The target was a transcriptional regulator from Pseudomonadota, possibly a single domain of it: MEALERGQTPDAYFGIGFADLPQLLSTFTPRRWELLKCLSERGPMAVAELARALGRDYKNVHGDIAALSAWMAVARDADGRVSVPWDELDLRVPLQHQAA

The starting antibody Fv, with each chain numbered sequentially: VH: QVQLQQSDAELVKPGASVKISCKASGYTFTQNLIHWVKQKPEQGLEWIGYIFLEAGFTKYNEKFKGKATLTADKSSSTAYMQLNSLTSEDSAVYFCKMQGYGYWGQGTTLTVSS VL: DIVMTQSQKFMSTSLGNRVSVTCKASQNRYNAVAWFQQKPGQSPKTLIYSASNRYSGVPDRFTGSGSGTDFTLTINNVQSEDLAEYFCQQDNGTRLTFGGGTKLEIK

Computed backbone of the complex, before any changes:
Amino acid sequence: MEALERGQTPDAYFGIGFADLPQLLSTFTPRRWELLKCLSERGPMAVAELARALGRDYKNVHGDIAALSAWMAVARDADGRVSVPWDELDLRVPLQHQAA
Amino acid sequence: QVQLQQSDAELVKPGASVKISCKASGYTFTQNLIHWVKQKPEQGLEWIGYIFLEAGFTKYNEKFKGKATLTADKSSSTAYMQLNSLTSEDSAVYFCKMQGYGYWGQGTTLTVSS
Amino acid sequence: DIVMTQSQKFMSTSLGNRVSVTCKASQNRYNAVAWFQQKPGQSPKTLIYSASNRYSGVPDRFTGSGSGTDFTLTINNVQSEDLAEYFCQQDNGTRLTFGGGTKLEIK
């Protein structure tokens, strides 16, 4: 990512690149998007609290958190609460193979 | 036993720059955030920004963009805050804290004096 | 931006009394509010998180209540060591915002 040249400090930028659309959709499922929006709106909370807010089973929410954390979409604090540190996610999927 | 140890107090002249450190120990919180907070004498607490240690991503309070620069060294578990173009308004105690509620650094006093 | 307002800058009380410190959020914060105690020359120490949960090691005479926009820290049976400044804080995952603080004085 390039910042404007003349001495400005850019905002933090967070983007995720996927190999293809199936990978994006299997990672960021509709239920996981609902989870991210809830967490982003309400702020940091325990996973059990998040499960109650979503009306979902704790084990499944815990699994969604683990998967999203692997992509850095959620953060975990020192007390084990989860949060979304980003104002937005930039998700990218190439339609054609690109050499580096 | 999570601990945040900040660098010693600084006395600097106007126009200079300073770099304050915050070393974390007793944990492996690679997915955690380190926040920085300013407190002037007899005033409240003001959020400066955070750094996400794992990837070095930062977010700033608009008031501190251009004044503060947040960096980190993962190998030493140390976060840094550089303050530029110092004026007397930058004289304060600066805290680092982990995301969460119970882990504050001890504070670093910065005095900007001509 | 979310603003946290502590309308009481100073409060004065006697040992053994009950005192309540208030904090109003400019937007719904659900229960994502914490309370901190800060004594002169020290870093803040957590009293309450998630609006009403007492942090480890905090005496049970400290209680937190409220949700949404109105939050209260109550100190029962005030002790001499409670002479301090008290701050509320909201955390929405991307930003922290602090109340202006309330200094508690003991007659």
């Amino acid at each position: 990512m390039e910042a404007l040249e003349r001495g400005q400090t850019p905002d933090a930028y967070f983007g995720i690149g996927f190999a293809d659309l199936p990978q994006l959709l299997s990672t960021f499922t509709p239920r996981r998007w609902e989870l991210l929006k809830c967490l982003s709106e309400r702020g940091p909370m325990a996973v059990a609290e998040l499960a109650r807010a979503l009306g979902r089973d704790y084990k499944n929410v815990h699994g969604d958190i683990a998967a999203l954390s692997a992509w850095m979409a959620v953060a975990r604090d020192a007390d084990g609460r989860v949060s979304v540190p980003w104002d937005e996610l930039d998700l990218r999927v190439p339609l054609q193979h690109q050499a580096a | 036993q999570v601990q945040l140890q900040q660098s010693d107090a600084e006395l600097v002249k106007p126009g200079a720059s300073v770099k304050i450190s915050c070393k974390a120990s007793g944990y492996t919180f690679t997915q955690n955030l380190i926040h920085w907070v300013k407190q002037k004498p007899e005033q409240g607490l003001e959020w400066i920004g955070y750094i996400f240690l794992e990837a070095g991503f930062t977010k700033y309070n608009e008031k501190f963009k251009g004044k503060a620069t947040l960096t980190a060294d993962k190998s030493s578990s140390t976060a840094y805050m550089q303050l530029n173009s110092l004026t007397s308004e930058d004289s304060a105690v600066y805290f680092c804290k982990m995301q969460g509620y119970g882990y504050w650094g001890q504070g670093t006093t910065l005095t900007v004096s001509s | 931006d979310i603003v946290m307002t502590q309308s009481q800058k100073f409060m004065s009380t006697s040992l053994g009394n009950r005192v309540s410190v208030t904090c109003k959020a400019s937007q719904n914060r659900y229960n994502a509010v914490a309370w901190f105690q800060q004594k002169p020359g020290q870093s803040p120490k957590t009293l309450i998180y998630s609006a009403s949960n007492r942090y480890s090691g905090v005496p049970d005479r400290f209680t937190g209540s409220g949700s949404g926009t109105d939050f209260t820290l109550t100190i029962n049976n005030v002790q001499s060591e409670d002479l301090a400044e008290y701050f509320c804080q909201q955390d929405n995952g991307t930003r922290l915002t602090f109340g202006g603080g309330t200094k508690l004085e003991i007659k």

All structures and effects on binding were predicted by computation, and none was measured experimentally.

## Heavy 31 and 55

Heavy Q31W+A55Y was predicted to diminish binding. Heavy Gln31 in CDR-H1 had hydrogen-bonded to the backbone of target Ser69 and Arg76, while heavy Ala55 in CDR-H2 grazed target Met72. The variant could not be placed reliably, perhaps because one or both rings lacked room, and the starting design remained the parent.

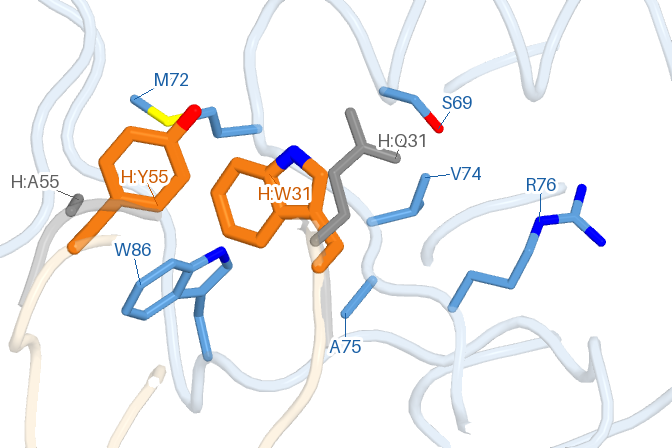
Heavy Q31W+A55Y near target Ser69, Met72 and Arg76, with old side chains gray, new ones orange and target residues blue. These views use one predicted model apiece and draw its polar contacts as dashes; some don't hold up in repeat predictions, and the text doesn't count them.

## Heavy 32 and 101

Heavy N32Y+Y101M was predicted to diminish binding sharply. Heavy Asn32 had rested on target Asp77, and heavy Tyr101 in CDR-H3 had packed against target Arg81, its backbone hydrogen-bonding to Asp79. Both replacements altered contacts with this charged patch, but no dependable pose emerged to separate their effects.

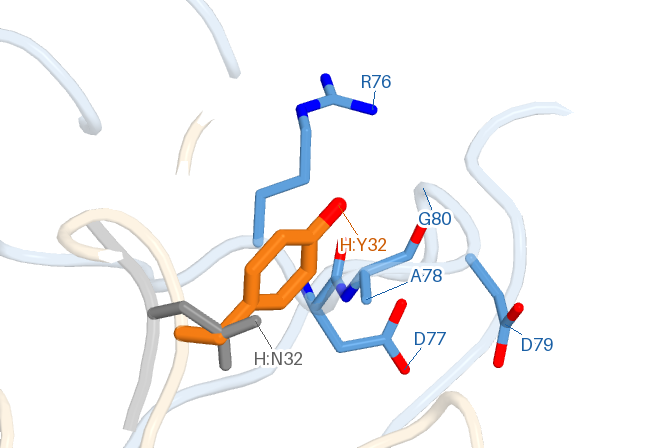
Heavy N32Y near target Arg76, Asp77 and Ala78, with the variant overlaid on the parent's pose.

## Heavy 33

On its own, heavy L33Y was predicted to be strongly deleterious. The CDR-H1 leucine had made a nonpolar contact with target Pro85. A longer, rigid tyrosine may not have fitted there, although the variant's placement was too uncertain to tell.

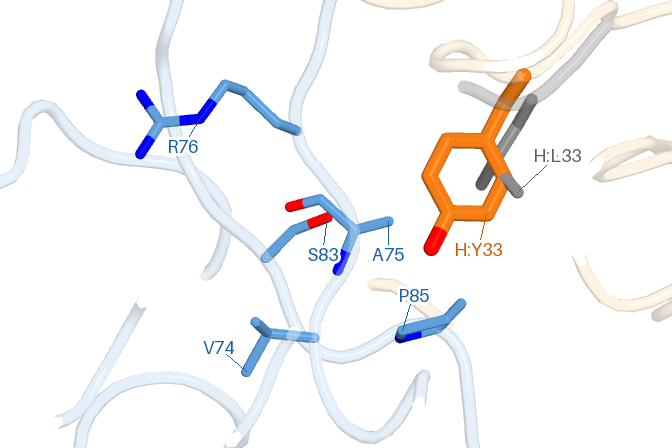
Heavy L33Y near target Ala75 and Pro85, with the variant superimposed on the parent's pose.

## Heavy 101

Heavy Y101P was predicted to be deleterious and gave no trustworthy pose. Proline lacks both the aromatic ring that lay against target Arg81 and a backbone NH, and it restricts loop shape. Any of these differences could have mattered.

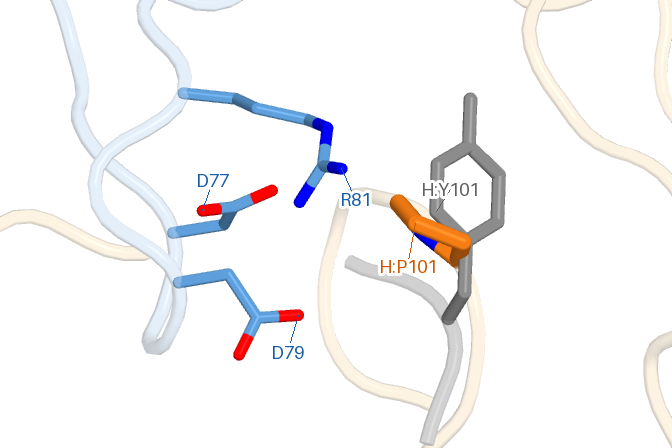
Heavy Y101P beside target Asp77, Asp79 and Arg81.

## Heavy 52 and light 92

Heavy F52W + light N92K was predicted to boost binding and became the parent. Heavy Phe52 in CDR-H2 had packed only against target Trp86, whereas tryptophan also reached Met72, Ala75 and Pro85. In CDR-L3, light Lys92 lay against target Glu41, where asparagine had only brushed nearby residues. Broader nonpolar coverage and a complementary charge were both plausible contributors.

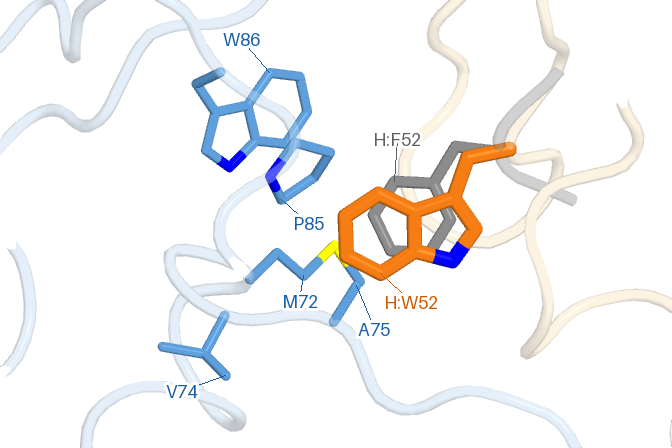
Heavy F52W among target Met72, Ala75, Pro85 and Trp86.

## Light 92

Light K92Q was predicted to be neutral, so lysine stayed. Glutamine gave up the packing against target Glu41 and only skimmed Ser40, Gly43, Pro44 and Val84. The lysine contact apparently added little in this parent.

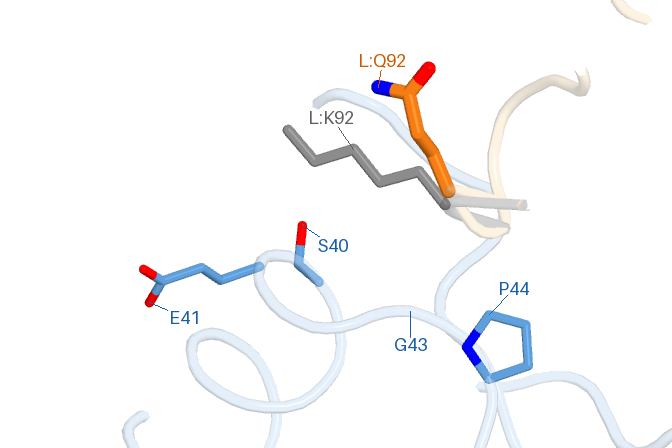
Light K92Q near target Ser40, Glu41, Gly43 and Pro44.

## Heavy 52 and 58

Predicted binding was about unchanged by heavy W52F+T58A, and the parent was kept. Heavy Phe52 retained target Met72, Pro85 and Trp86, while heavy Leu33 picked up the Ala75 contact it dropped, possibly compensating. Heavy Ala58 lost threonine's faint touch on target Asp11 and Ala12.

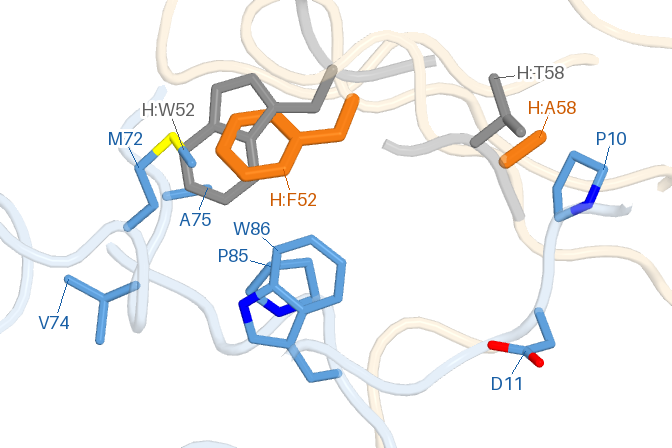
Heavy W52F+T58A with target Asp11, Met72, Pro85 and Trp86.

## Heavy 52 and 57

Heavy W52Y+F57Y was predicted to be beneficial and was carried forward. Both tyrosines kept their predecessors' partners: target Met72, Ala75, Pro85 and Trp86 for heavy 52, and Ala12, Tyr13, Phe14 and Trp86 for heavy 57. Elsewhere, heavy Ala55 gained target Phe14, and light Lys92 formed a salt bridge with target Glu41 as light Tyr30 lost its hydrogen bond there. The rings' own contacts did not explain the gain.

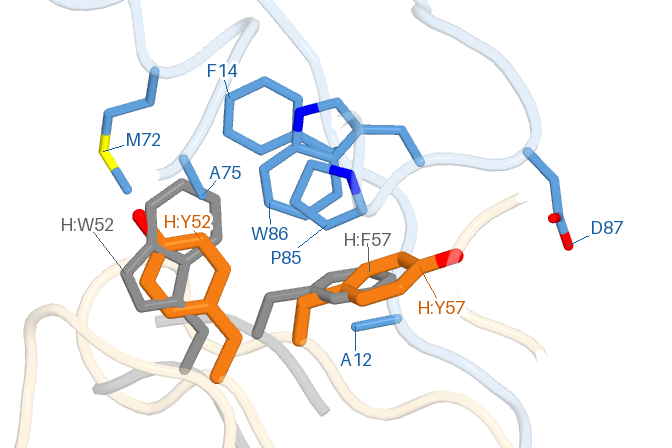
Heavy W52Y+F57Y against target Ala12, Phe14, Met72 and Trp86.

## Heavy 99 and light 94

Heavy Q99Y + light T94Y was predicted to diminish binding severely. Heavy Gln99 in CDR-H3 had packed on target Asp77 and shared a backbone hydrogen bond with Ala78; light Thr94 had hydrogen-bonded to the backbone of target Val84. Large rings may have crowded these close polar contacts, but the resulting pose was unreliable.

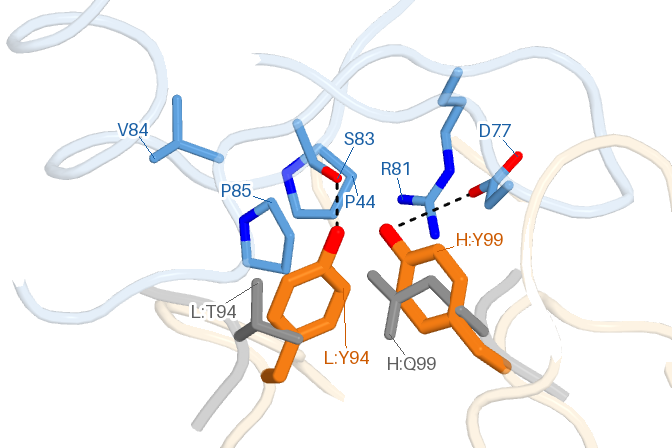
Heavy Q99Y + light T94Y near target Asp77, Ser83 and Val84.

## Heavy 52 and 55

The pair heavy Y52F+A55S was predicted to be deleterious. Without its hydroxyl, heavy 52 kept target Met72 and Trp86 but lost Ala75 and Pro85. The more polar heavy Ser55 left target Phe14 and Trp86 for Glu5. Thinner coverage of the hydrophobic patch was a likely cause, though neither replacement was isolated.

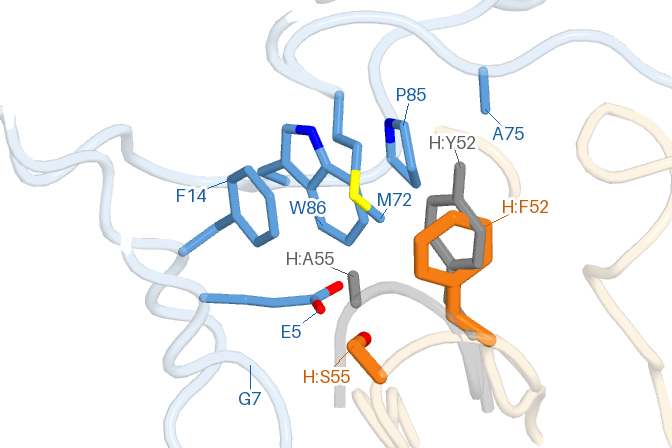
Heavy Y52F+A55S with target Glu5, Phe14, Met72 and Trp86.

## Light 91

Light D91P was predicted to boost binding, giving a new parent. Aspartate in CDR-L3 had touched target Pro44; proline covered both Gly43 and Pro44. The binder shifted, forming hydrogen bonds from heavy Gln99 to target Ser83 and from light Ser50 to target Glu49. Heavy Tyr101 gained target Pro44 but lost its bond to Asp79. A rigid, uncharged residue probably suited this nonpolar loop better than a carboxylate.

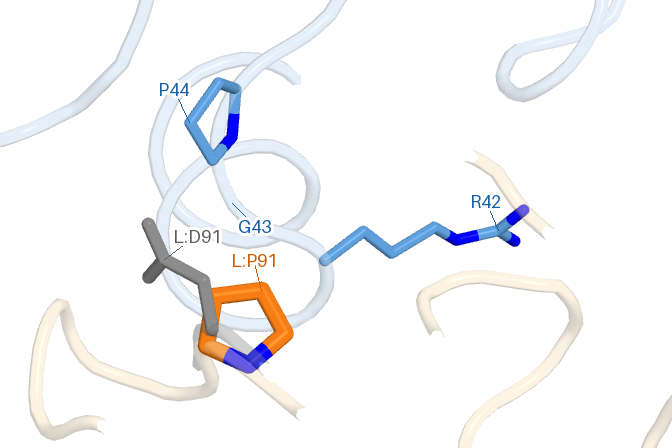
Light D91P beside target Arg42, Gly43 and Pro44.

## Light 91 and 92

Light P91T+K92R was predicted to be highly deleterious. Light Arg92 preserved the salt bridge to target Glu41, but light Thr91 no longer reached target Gly43, and heavy Tyr101 came off target Pro44. Looser packing around that loop may have been responsible, although arginine's bulk could also have contributed.

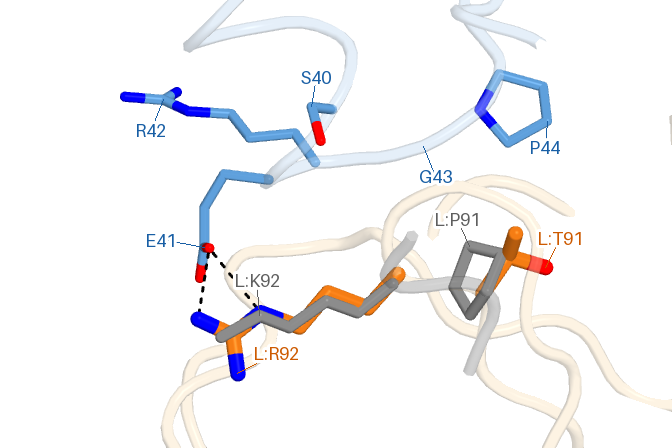
Light P91T+K92R along target Glu41, Gly43 and Pro44.

## Light 29

The single replacement light R29I was predicted to diminish binding greatly. This CDR-L1 arginine had held target Glu41 through a salt bridge and a hydrogen bond to its backbone, while isoleucine made no lasting contact. The binder moved, and heavy-chain contacts with target Met72, Asp77 and Pro85 were lost, suggesting that the arginine had anchored its orientation.

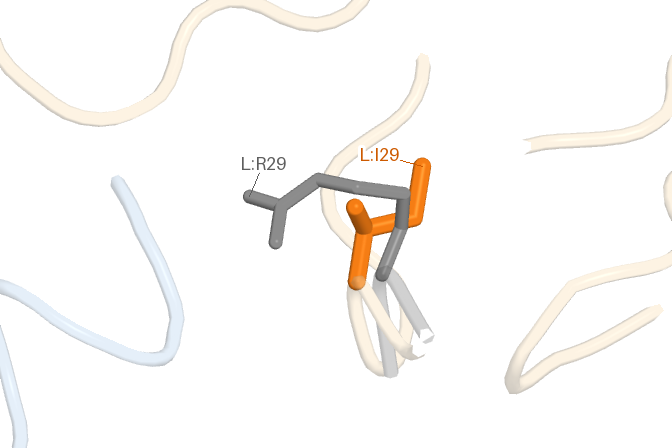
Light R29I, with the parent overlaid on the variant's pose and no target residue near enough to draw.

## Heavy 100 and light 95

Heavy G100L + light R95N was predicted to be markedly deleterious. Heavy Leu100 packed on target Pro44, which glycine had hardly touched, but heavy Tyr101 lost its own contact there. Light Asn95 abandoned arginine's salt bridge with target Asp87. Crowding in CDR-H3, the missing charge pair or both could account for the result.

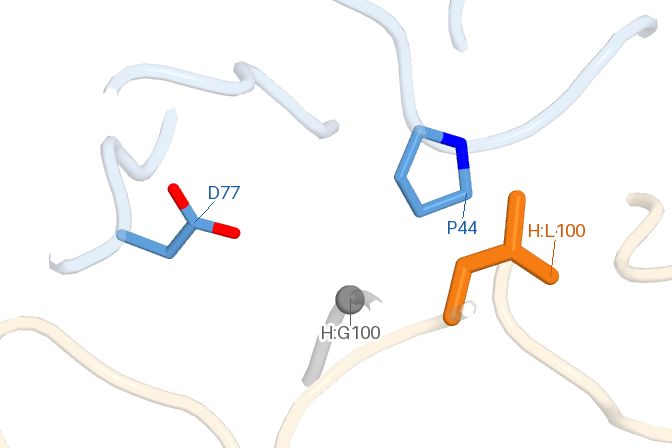
Heavy G100L near target Pro44 and Asp77.

## Heavy 55 and light 94

Heavy A55L + light T94V was predicted to diminish binding. Heavy Leu55 added target Phe14 and Met72 to alanine's contact with Trp86, yet heavy Tyr52 lost target Pro85 and heavy Glu54 lost Met72. Light Val94, similar to threonine in shape but lacking its hydroxyl, lost the hydrogen bond to the target Val84 backbone. The extra nonpolar contact apparently did not offset these losses.

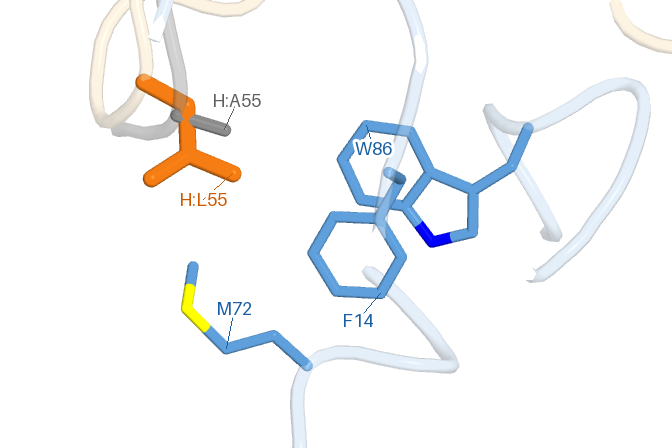
Heavy A55L against target Phe14, Met72 and Trp86.

## Heavy 57 and light 91

Heavy Y57F + light P91G was predicted to diminish binding substantially. Heavy Phe57 stayed on target Trp86 but exchanged Ala12 and Tyr13 for Gly7 and Phe14. Light Gly91 merely brushed target Gly43, surrendering proline's packing and rigidity. That fitted the earlier benefit of proline, though the lost tyrosine hydroxyl may also have mattered.

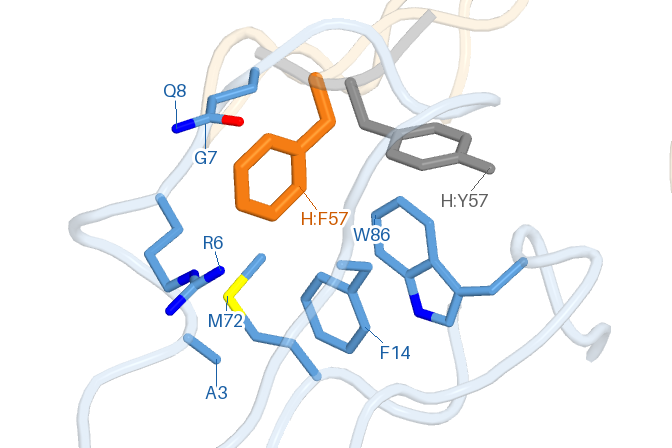
Heavy Y57F near target Gly7, Phe14 and Trp86.

## Light 92 again

Light K92H was predicted to be strongly deleterious. Histidine packed against target Glu41 and hydrogen-bonded to its side chain and backbone, but the salt bridge disappeared, as did heavy Tyr101's contact with target Pro44. Glutamine had been tolerated in an earlier parent without that bridge, so either the charge had become more important or the ring fitted poorly.

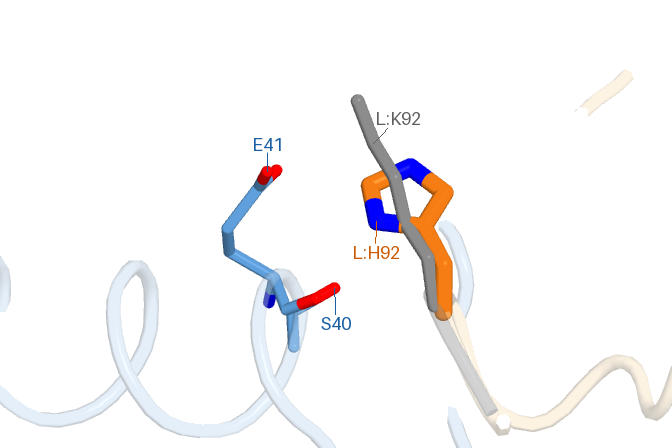
Light K92H beside target Ser40 and Glu41.

## Light 32

Although it added little bulk, light A32V was predicted to diminish binding sharply. Valine in CDR-L1 kept alanine's contact with target Arg42 and reached Gly43. However, light Pro91 lost target Gly43, heavy Tyr101 lost Pro44 and heavy Ala55 lost Trp86. The branched side chain seemed to displace its neighbors from a snug fit.

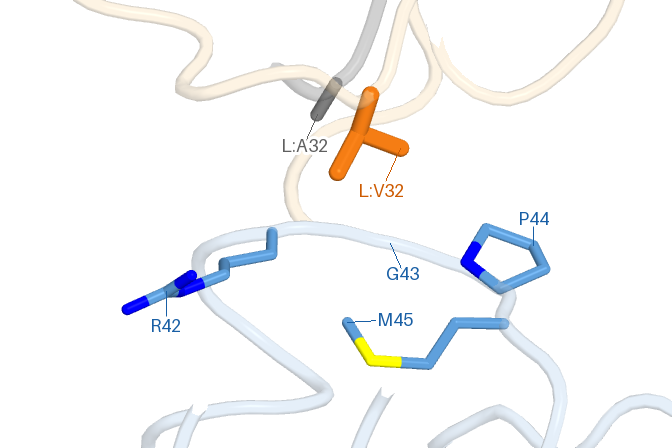
Light A32V near target Arg42, Gly43 and Pro44.

## The final design

The best design carried heavy F52Y+F57Y and light D91P+N92K. It had a confidently modelled interface and was predicted to bind far better than the start.

Its sequence was: VH: QVQLQQSDAELVKPGASVKISCKASGYTFTQNLIHWVKQKPEQGLEWIGYIYLEAGYTKYNEKFKGKATLTADKSSSTAYMQLNSLTSEDSAVYFCKMQGYGYWGQGTTLTVSS VL: DIVMTQSQKFMSTSLGNRVSVTCKASQNRYNAVAWFQQKPGQSPKTLIYSASNRYSGVPDRFTGSGSGTDFTLTINNVQSEDLAEYFCQQPKGTRLTFGGGTKLEIK

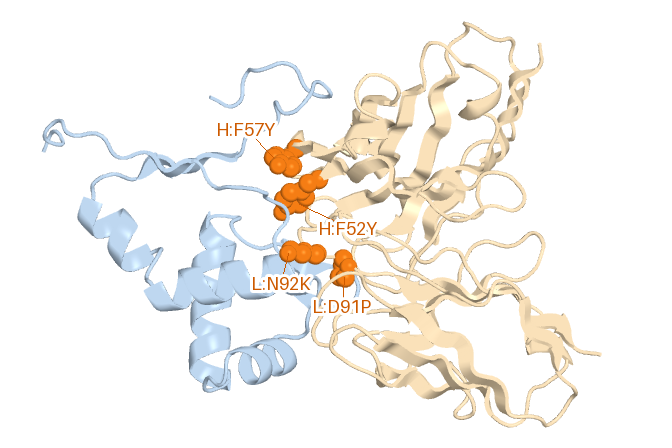
The whole final complex, with the target pale blue, the binder pale orange and side chains that differ from the start as orange spheres.

The predictions favored aromatic coverage of the target's hydrophobic patch around Met72, Pro85 and Trp86, best supplied by tyrosines at heavy 52 and 57, with leucine at heavy 33. On the target's Gly43–Pro44 loop, they favored proline at light 91, the only replacement predicted to be beneficial by itself, with heavy Tyr101 alongside.

Positive side chains were favored opposite the target's acidic residues: light Arg29 and Lys92 at Glu41, and light Arg95 and heavy Lys59 at Asp87. Heavy Gln99 and light Thr94 supplied hydrogen bonds to target Ser83 and Val84, although these two were only ever replaced together with another residue.

The predictions disfavored removing those charges from the final interface and enlarging light Ala32 or heavy Leu33. With less certainty, because the replacements were paired, they also argued against bulk at heavy 31, 32, 55, 99 and 100. A new contact was generally unfavorable when it came at the expense of neighboring ones, especially around target Pro44.